Side-chain replacements in a minibinder against a prohead protease

The starting design is a helical minibinder of 94 residues, modelled against a prohead protease from Eubacteriales. Its third and fourth helices lie across the target's strands and the neighbouring loops. Every structure and outcome here is computed, with no experimental confirmation.

Target sequence: MISQLKKDLNDETITSICNKIFYYIKPEQEKADTYIEYRILTERESDFAGNKNLTETYYLQVDIFSYGNYKKLAQTVKNTLKSKGYISLSTDGDLYEEDTKLYHKIMRFSYKKFI

Starting design: SPEDEAVAAELAAFLQQFPGLSDAQRAELVRIQRKALRRVQRDPDDSAAARQMRADARRLFRRKGLKPYDFKRISTFMASKLFVRQLDLREARQ

The two are predicted to dock like this:
Amino acid sequence: MISQLKKDLNDETITSICNKIFYYIKPEQEKADTYIEYRILTERESDFAGNKNLTETYYLQVDIFSYGNYKKLAQTVKNTLKSKGYISLSTDGDLYEEDTKLYHKIMRFSYKKFI
Amino acid sequence: SPEDEAVAAELAAFLQQFPGLSDAQRAELVRIQRKALRRVQRDPDDSAAARQMRADARRLFRRKGLKPYDFKRISTFMASKLFVRQLDLREARQ
Repeated sequence: MISQLKKDLNDETITSICNKIFYYIKPEQEKADTYIEYRILTERESDFAGNKNLTETYYLQVDIFSYGNYKKLAQTVKNTLKSKGYISLSTDGDLYEEDTKLYHKIMRFSYKKFI
Repeated sequence: SPEDEAVAAELAAFLQQFPGLSDAQRAELVRIQRKALRRVQRDPDDSAAARQMRADARRLFRRKGLKPYDFKRISTFMASKLFVRQLDLREARQ
């Protein structure tokens, strides 16, 4: 799953706006004015036929950090992942870190894989 | 609840990676998450619990002059565990 999320976030529609995409947490020494972090939150067995699950459901988080306007990037990430079969989960995660002047958008998704 | 205690224990273990935190600061962070856990136990659809938990943790870090990058790592861990707990609570309600 994590390799698929990495591939889908590296789609040209996203990378044409932001190509600073890090697994879990950006290294502290890496410099970026705008960047994306992604991770898997959990996975669940789903869609059972008797005692055997037919799918696995992954819960994913994509975080956007920016010193500037991140709204276009956030909408682009959401639209691109939805077009690839991700379900956008409703979250209220717009934050501002005053000490670093960094905006933070929290985005969560689910994705089903057939076994 | 036993499930809330398990989440709190995971946070306590995670916080051992941060030698710059005192035992009192670790206990305060665990207490902050327990408050959020009780809140989502009452209402699994509470969308403000995570924001309040983050704000409380930020106040601790600012008051104690703690490293901002450690706040990022710790707040991310706390929020992720709260979200997973909310999923479990919603599923159990069904």

On the binder's third helix, R54, R58 and R62 form salt bridges with an acidic stretch of the target, E97 to D99. Early in the fourth helix, binder Y69 rests on target I25 and E28, and binder K72 pairs with target E37. Farther along, binder F83, V84 and L87 cover a patch around target L41 and Y59, while binder D88 and E91 pair with target R44.

Is the Y69W+V84A variant predicted to bind less well than the starting design? Yes, less well. Tryptophan reaches target L102 but gives up the tyrosine's hydrogen bond to the backbone of target K26. Alanine keeps the valine's contact with target L41 and loses T42. Either replacement could be responsible, and neither is kept.

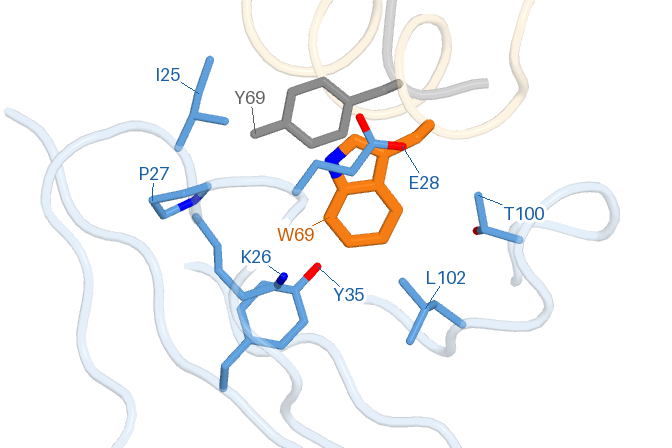
Y69W near target I25, K26, E28 and L102, with the old side chain gray, the new one orange and target residues blue. In every panel, a dashed line is a polar contact in that particular model; a bond that most other predictions lack is treated as absent in the text.

What is the predicted effect of L87K on binding? Neutral. Lysine's long carbon chain lies against target Y59 as leucine did, but its positive charge comes close to target R44. Any repulsion there appears tolerable, and the starting design stays.

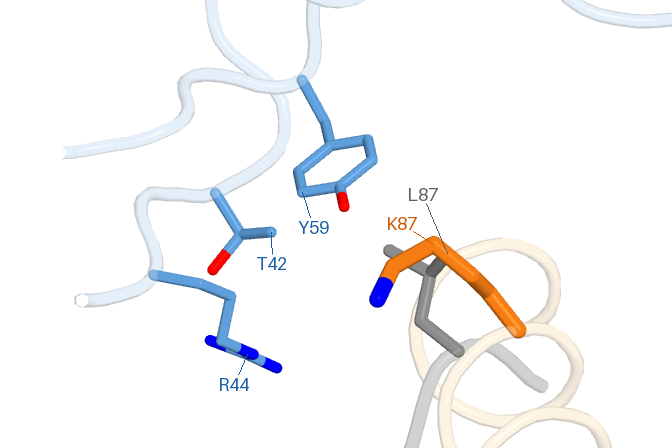
L87K beside target T42, R44 and Y59.

Which way does R54Y+K72V shift the computed affinity? Downward. Tyrosine at 54 loses the salt bridge to target E97 and only grazes L95. Valine at 72 still meets target F65, but cannot reproduce the lysine's bonds to target Y35 and E37. Two charges disappear together, so we cannot assign the cost to either.

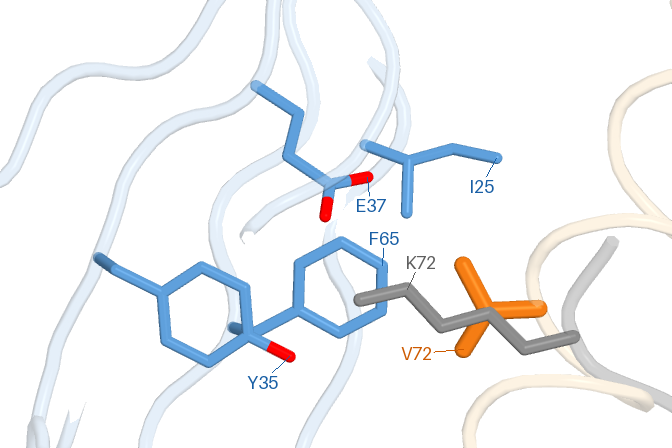
K72V among target I25, Y35, E37 and F65.

Should we expect R51K+Y69P to bind less well than the starting design? No, about as well. Binder R51, on the third helix, only brushed target D92, and neither new residue holds a lasting contact. The tyrosine's hold on target I25, K26 and E28 therefore seems dispensable in this setting. The pair is not carried forward.

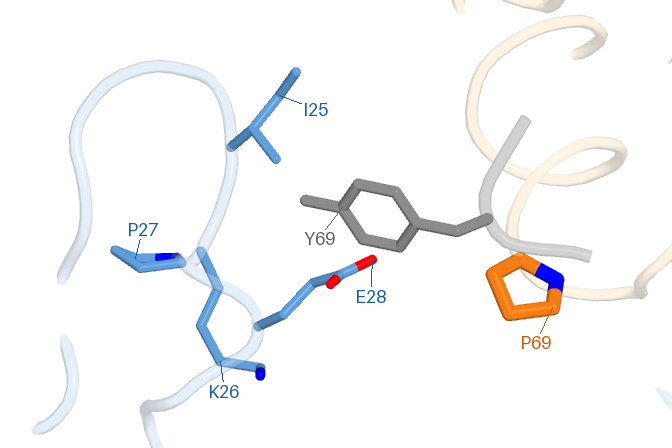
Y69P beside target I25, K26, P27 and E28.

What does F71H do to predicted binding? The effect is negative. This fourth-helix phenylalanine only skims target E97, and histidine makes no lasting contact. Binder R54 and R62 also lose their salt bridges to target E97 and E98, which suggests that the nonpolar ring helps position its neighbours.

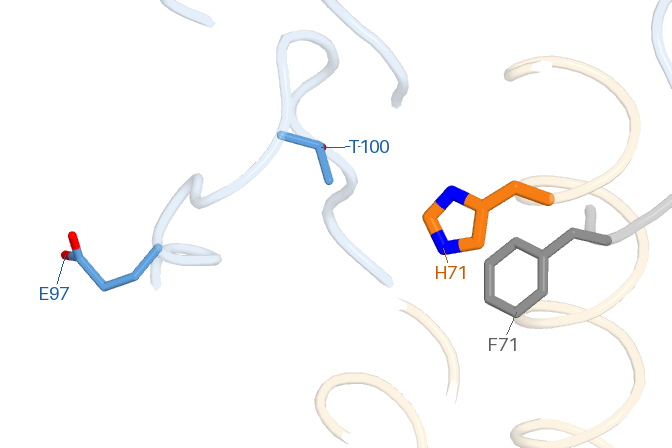
F71H near target E97 and T100.

In which direction does K72F+F83Y move affinity? Upward in the prediction, and this becomes the best design so far. Phenylalanine at 72 gives up the polar bonds to target Y35 and E37 and settles against target F65, E97, T100 and L102. Tyrosine at 83 keeps target L41 and R108 but leaves Y59. Broader packing at 72 is a plausible reason, although this variant cannot separate the two replacements.

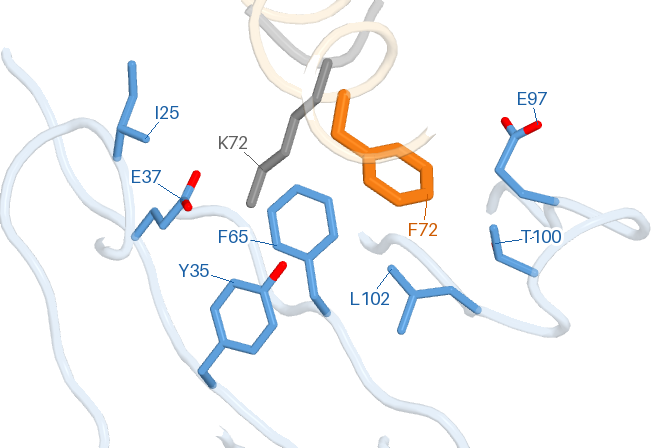
K72F among target Y35, E37, F65, E97, T100 and L102.

Is A79G predicted to bind less well than the best design so far? No, better, and the glycine is carried forward. Both residues, in the middle of the fourth helix, hardly reach target R108, and binder S80 loses a hydrogen bond to target Q61. The contacts do not explain this gain.

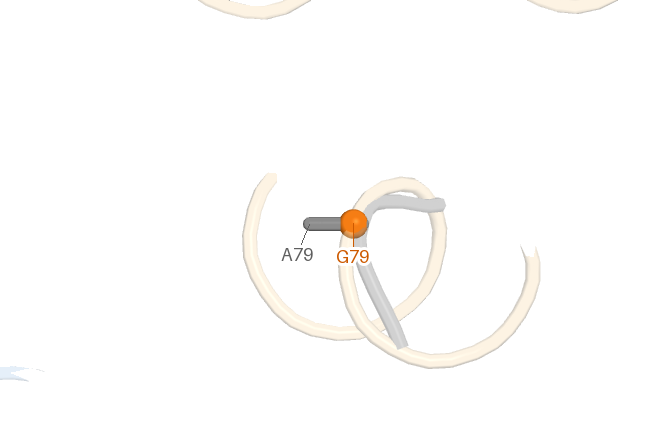
A79G, with no target residue near enough to be drawn.

What is the effect of F72I on modelled binding? Positive, and strongly so; isoleucine joins the best design so far. It keeps contact with target F65 and E97 and lies against T100 in place of L102. Its neighbours shift too. Binder P68 now meets target D99, while binder Y69 leaves target K26 and E28 to rest on target T100 and hydrogen-bond with target Y67. The smaller side chain may let this end of the helix seat more snugly.

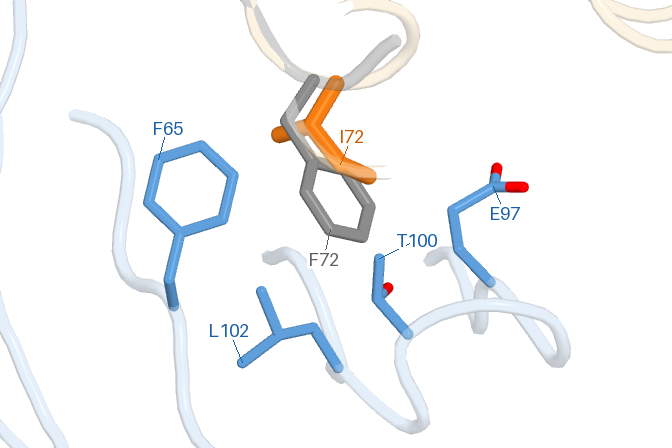
F72I among target F65, E97, T100 and L102.

Where does R54F+Y83L send the predicted affinity? Far downward. Binder R54 had lain on target L95 and paired with E97, while binder Y83 had covered target L41 and R108. The variant cannot be placed reliably on the target, so its contacts are unknown. Losing the charge, the aromatic ring at 83, or both could account for the drop.

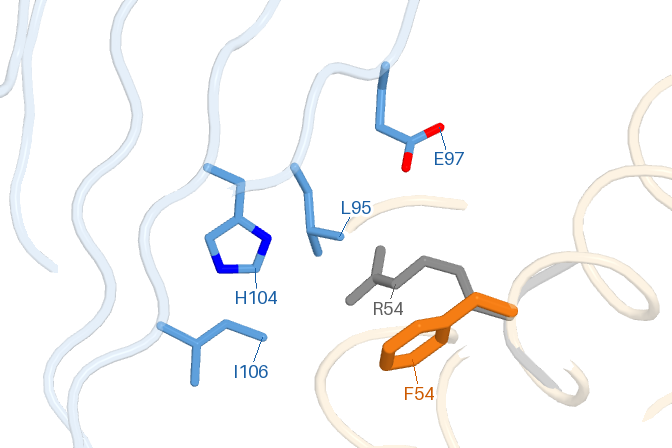
R54F, with the variant laid onto the earlier design's pose, near target L95, E97, H104 and I106.

Is F71N+F77I expected to bind less well than the best design so far? Yes, far less well. Binder F71 by now leans on target E97, a contact that asparagine loses, and binder R62 lets go of target D99. Isoleucine at 77, farther along the fourth helix, still meets target Y24. The earlier histidine result casts suspicion on position 71, though both replacements may contribute.

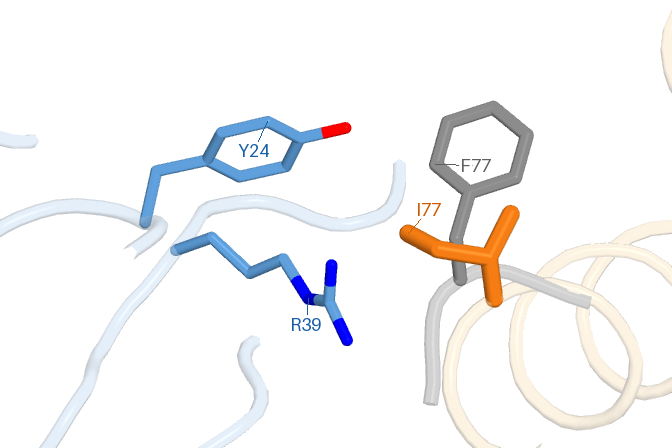
F77I beside target Y24 and R39.

How would you sum up the predicted effect of Y69W+I72F? Strongly negative. Tryptophan lies against target K26, Y35 and L102, abandoning the tyrosine's contacts with target Y67 and T100. Phenylalanine adds target L102 to the isoleucine's contacts, and binder P68 leaves target D99. Restoring phenylalanine reverses a large gain, so the tryptophan's share is uncertain.

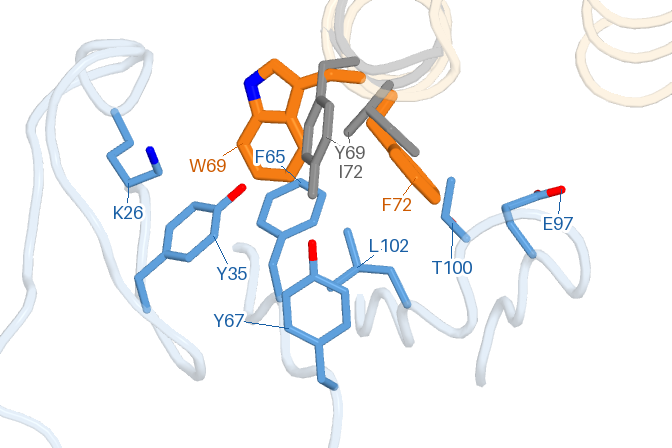
I72F and Y69W among target K26, Y35, F65, Y67, T100 and L102.

Which way does Y69G shift the computed affinity? Sharply downward. Glycine has no side chain to bond with target Y67 or cover T100, and it may also loosen the helix. Recall that the starting design tolerated proline here. The tyrosine seems to have become important once it acquired its new partners.

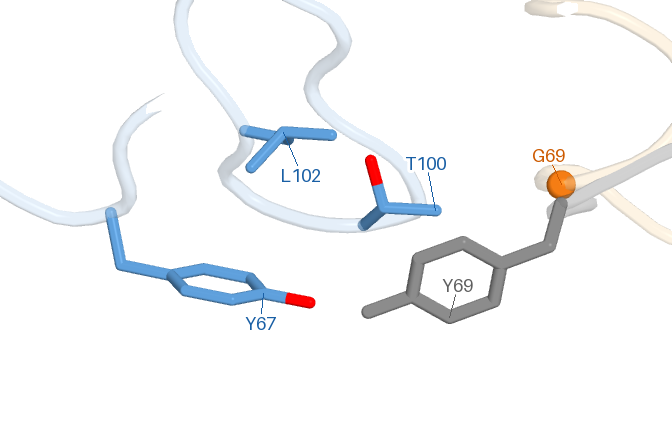
Y69G near target Y67, T100 and L102.

Does F77Q+Y83F bind less well than the best design so far, by prediction? Yes, less well. Glutamine exchanges the ring's packing against target Y24 for hydrogen bonds to target Y24 and R39, while phenylalanine at 83 keeps target L41 and R108. New hydrogen bonds need not repay lost nonpolar contact, since polar groups must shed water to form them, but the missing hydroxyl at 83 could matter too.

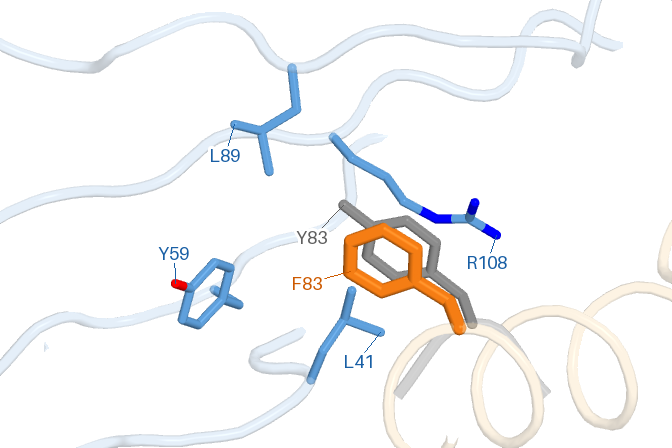
Y83F among target L41, Y59, L89 and R108.

What is the expected effect of S47P on binding? Neutral. This binder loop position lies at the edge of the interface, where serine and proline alike only brush target D92. There is apparently little to gain or lose, and serine stays.

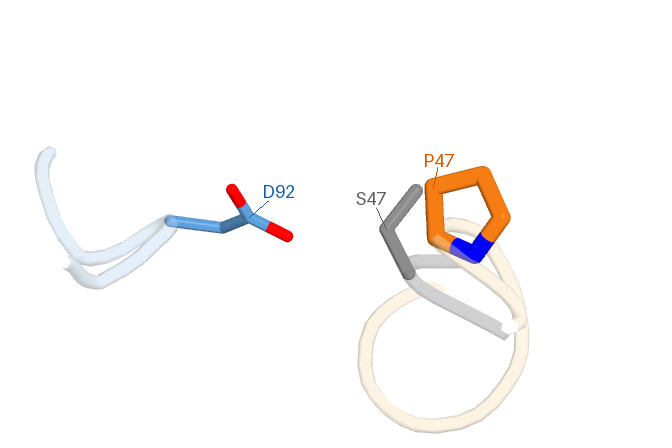
S47P near target D92.

In which direction does Y69Q+Y83F move the modelled affinity? Far downward. Glutamine loses the hydrogen bond to target Y67 and scarcely reaches T100, while phenylalanine keeps target L41 and R108 and adds Y59. A new salt bridge from binder R73 to target E37 does not rescue the variant. The resemblance to Y69G points toward position 69, without isolating it.

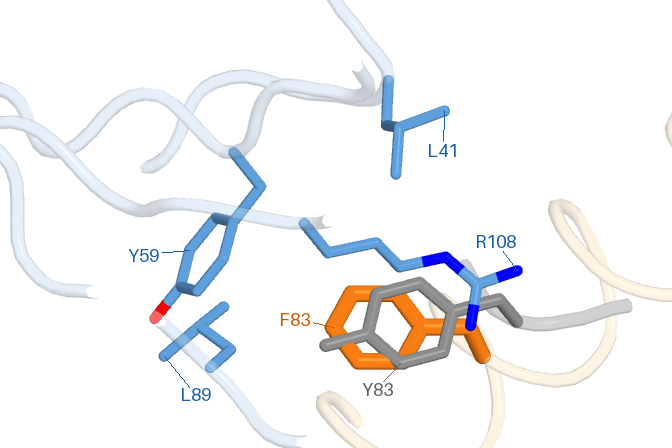
Y83F beside target L41, Y59, L89 and R108.

Is S80A predicted to bind less well than the best design so far? No, about as well. This fourth-helix serine makes only glancing contact with target R39, L41, Q61 and R108, and alanine does much the same, apart from R39. The hydroxyl seems to contribute little, and the design stays unchanged.

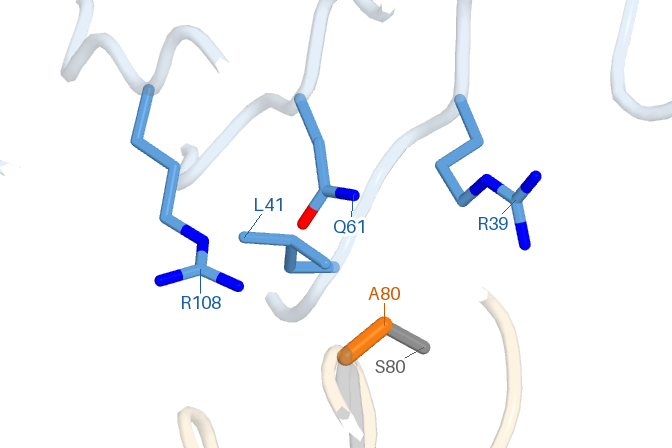
S80A among target R39, L41, Q61 and R108.

What verdict describes the computed effect of R58H? Negative. The third-helix salt bridge to target E97 becomes a hydrogen bond. Binder R62 also loses target D99, and binder Y69 loses target Y67 and T100. Histidine is shorter than arginine and mostly uncharged, which probably suits this acidic stretch less well.

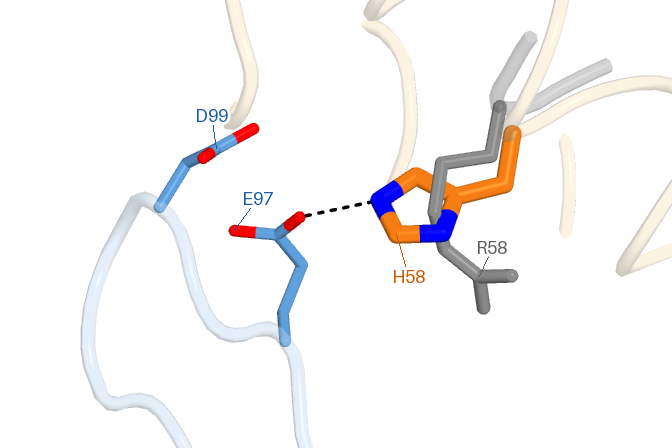
R58H near target E97 and D99.

Which way should affinity go with I72D? Downward, in the prediction. Aspartate loses the isoleucine's packing against target F65, E97 and T100, and puts a negative charge near that acidic E97. Binder P68 leaves target D99, and binder Y69 swings back to target K26 and E28. This supports the idea that position 72 governs how its neighbours sit.

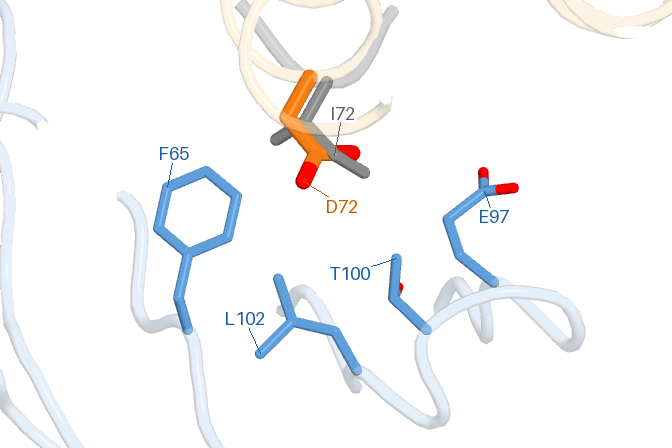
I72D among target F65, E97, T100 and L102.

Is I72L expected to bind less well than the best design so far? No, about as well. Leucine meets the same target residues, F65, E97 and T100, so size and nonpolar character seem to matter more than where the side chain branches. Isoleucine is retained.

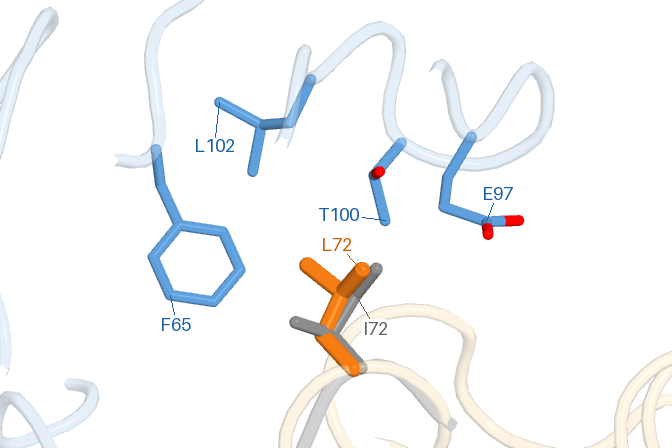
I72L among target F65, E97, T100 and L102.

The best design overall carries K72I+A79G+F83Y relative to the start. It is predicted to bind far better, and its interface is modelled with confidence.

Final design: SPEDEAVAAELAAFLQQFPGLSDAQRAELVRIQRKALRRVQRDPDDSAAARQMRADARRLFRRKGLKPYDFIRISTFMGSKLYVRQLDLREARQ

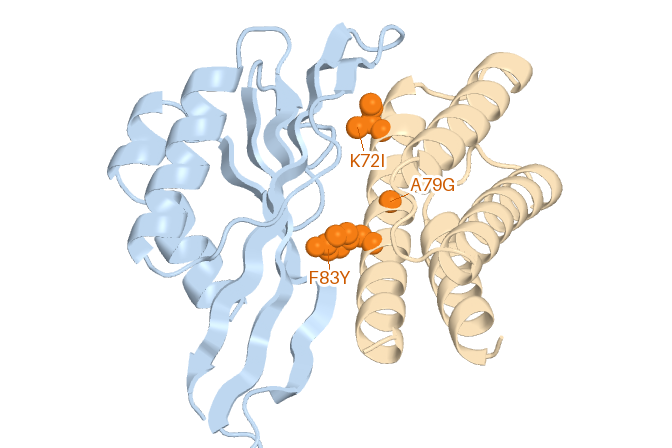
The whole final complex, with the target pale blue, the binder pale orange and the side chains that differ from the start as orange spheres.

What, then, does this target want from a binder? The predictions favor a medium-sized aliphatic side chain, isoleucine or leucine, at binder position 72, against target F65, E97 and T100. Phenylalanine and aspartate both fare worse. With isoleucine in place, they favor tyrosine at 69, reaching target Y67 and T100, and phenylalanine at 71, against target E97. Glycine is preferred to alanine at binder position 79, for reasons the contacts leave open.

The predictions also favor positive charge facing target E97 to D99, supplied by binder R54, R58 and R62, with the most direct evidence at 58. The best design keeps aromatic rings at 77, against target Y24, and at 83, against target L41 and R108, although these were only changed in pairs. Binder positions 47, 80 and 87 tolerate the replacements tried. The changes to avoid are those that strip charge from the arginines facing the acidic stretch, put polar side chains at 71 or 72, or remove the tyrosine at 69 once it is seated beside target Y67.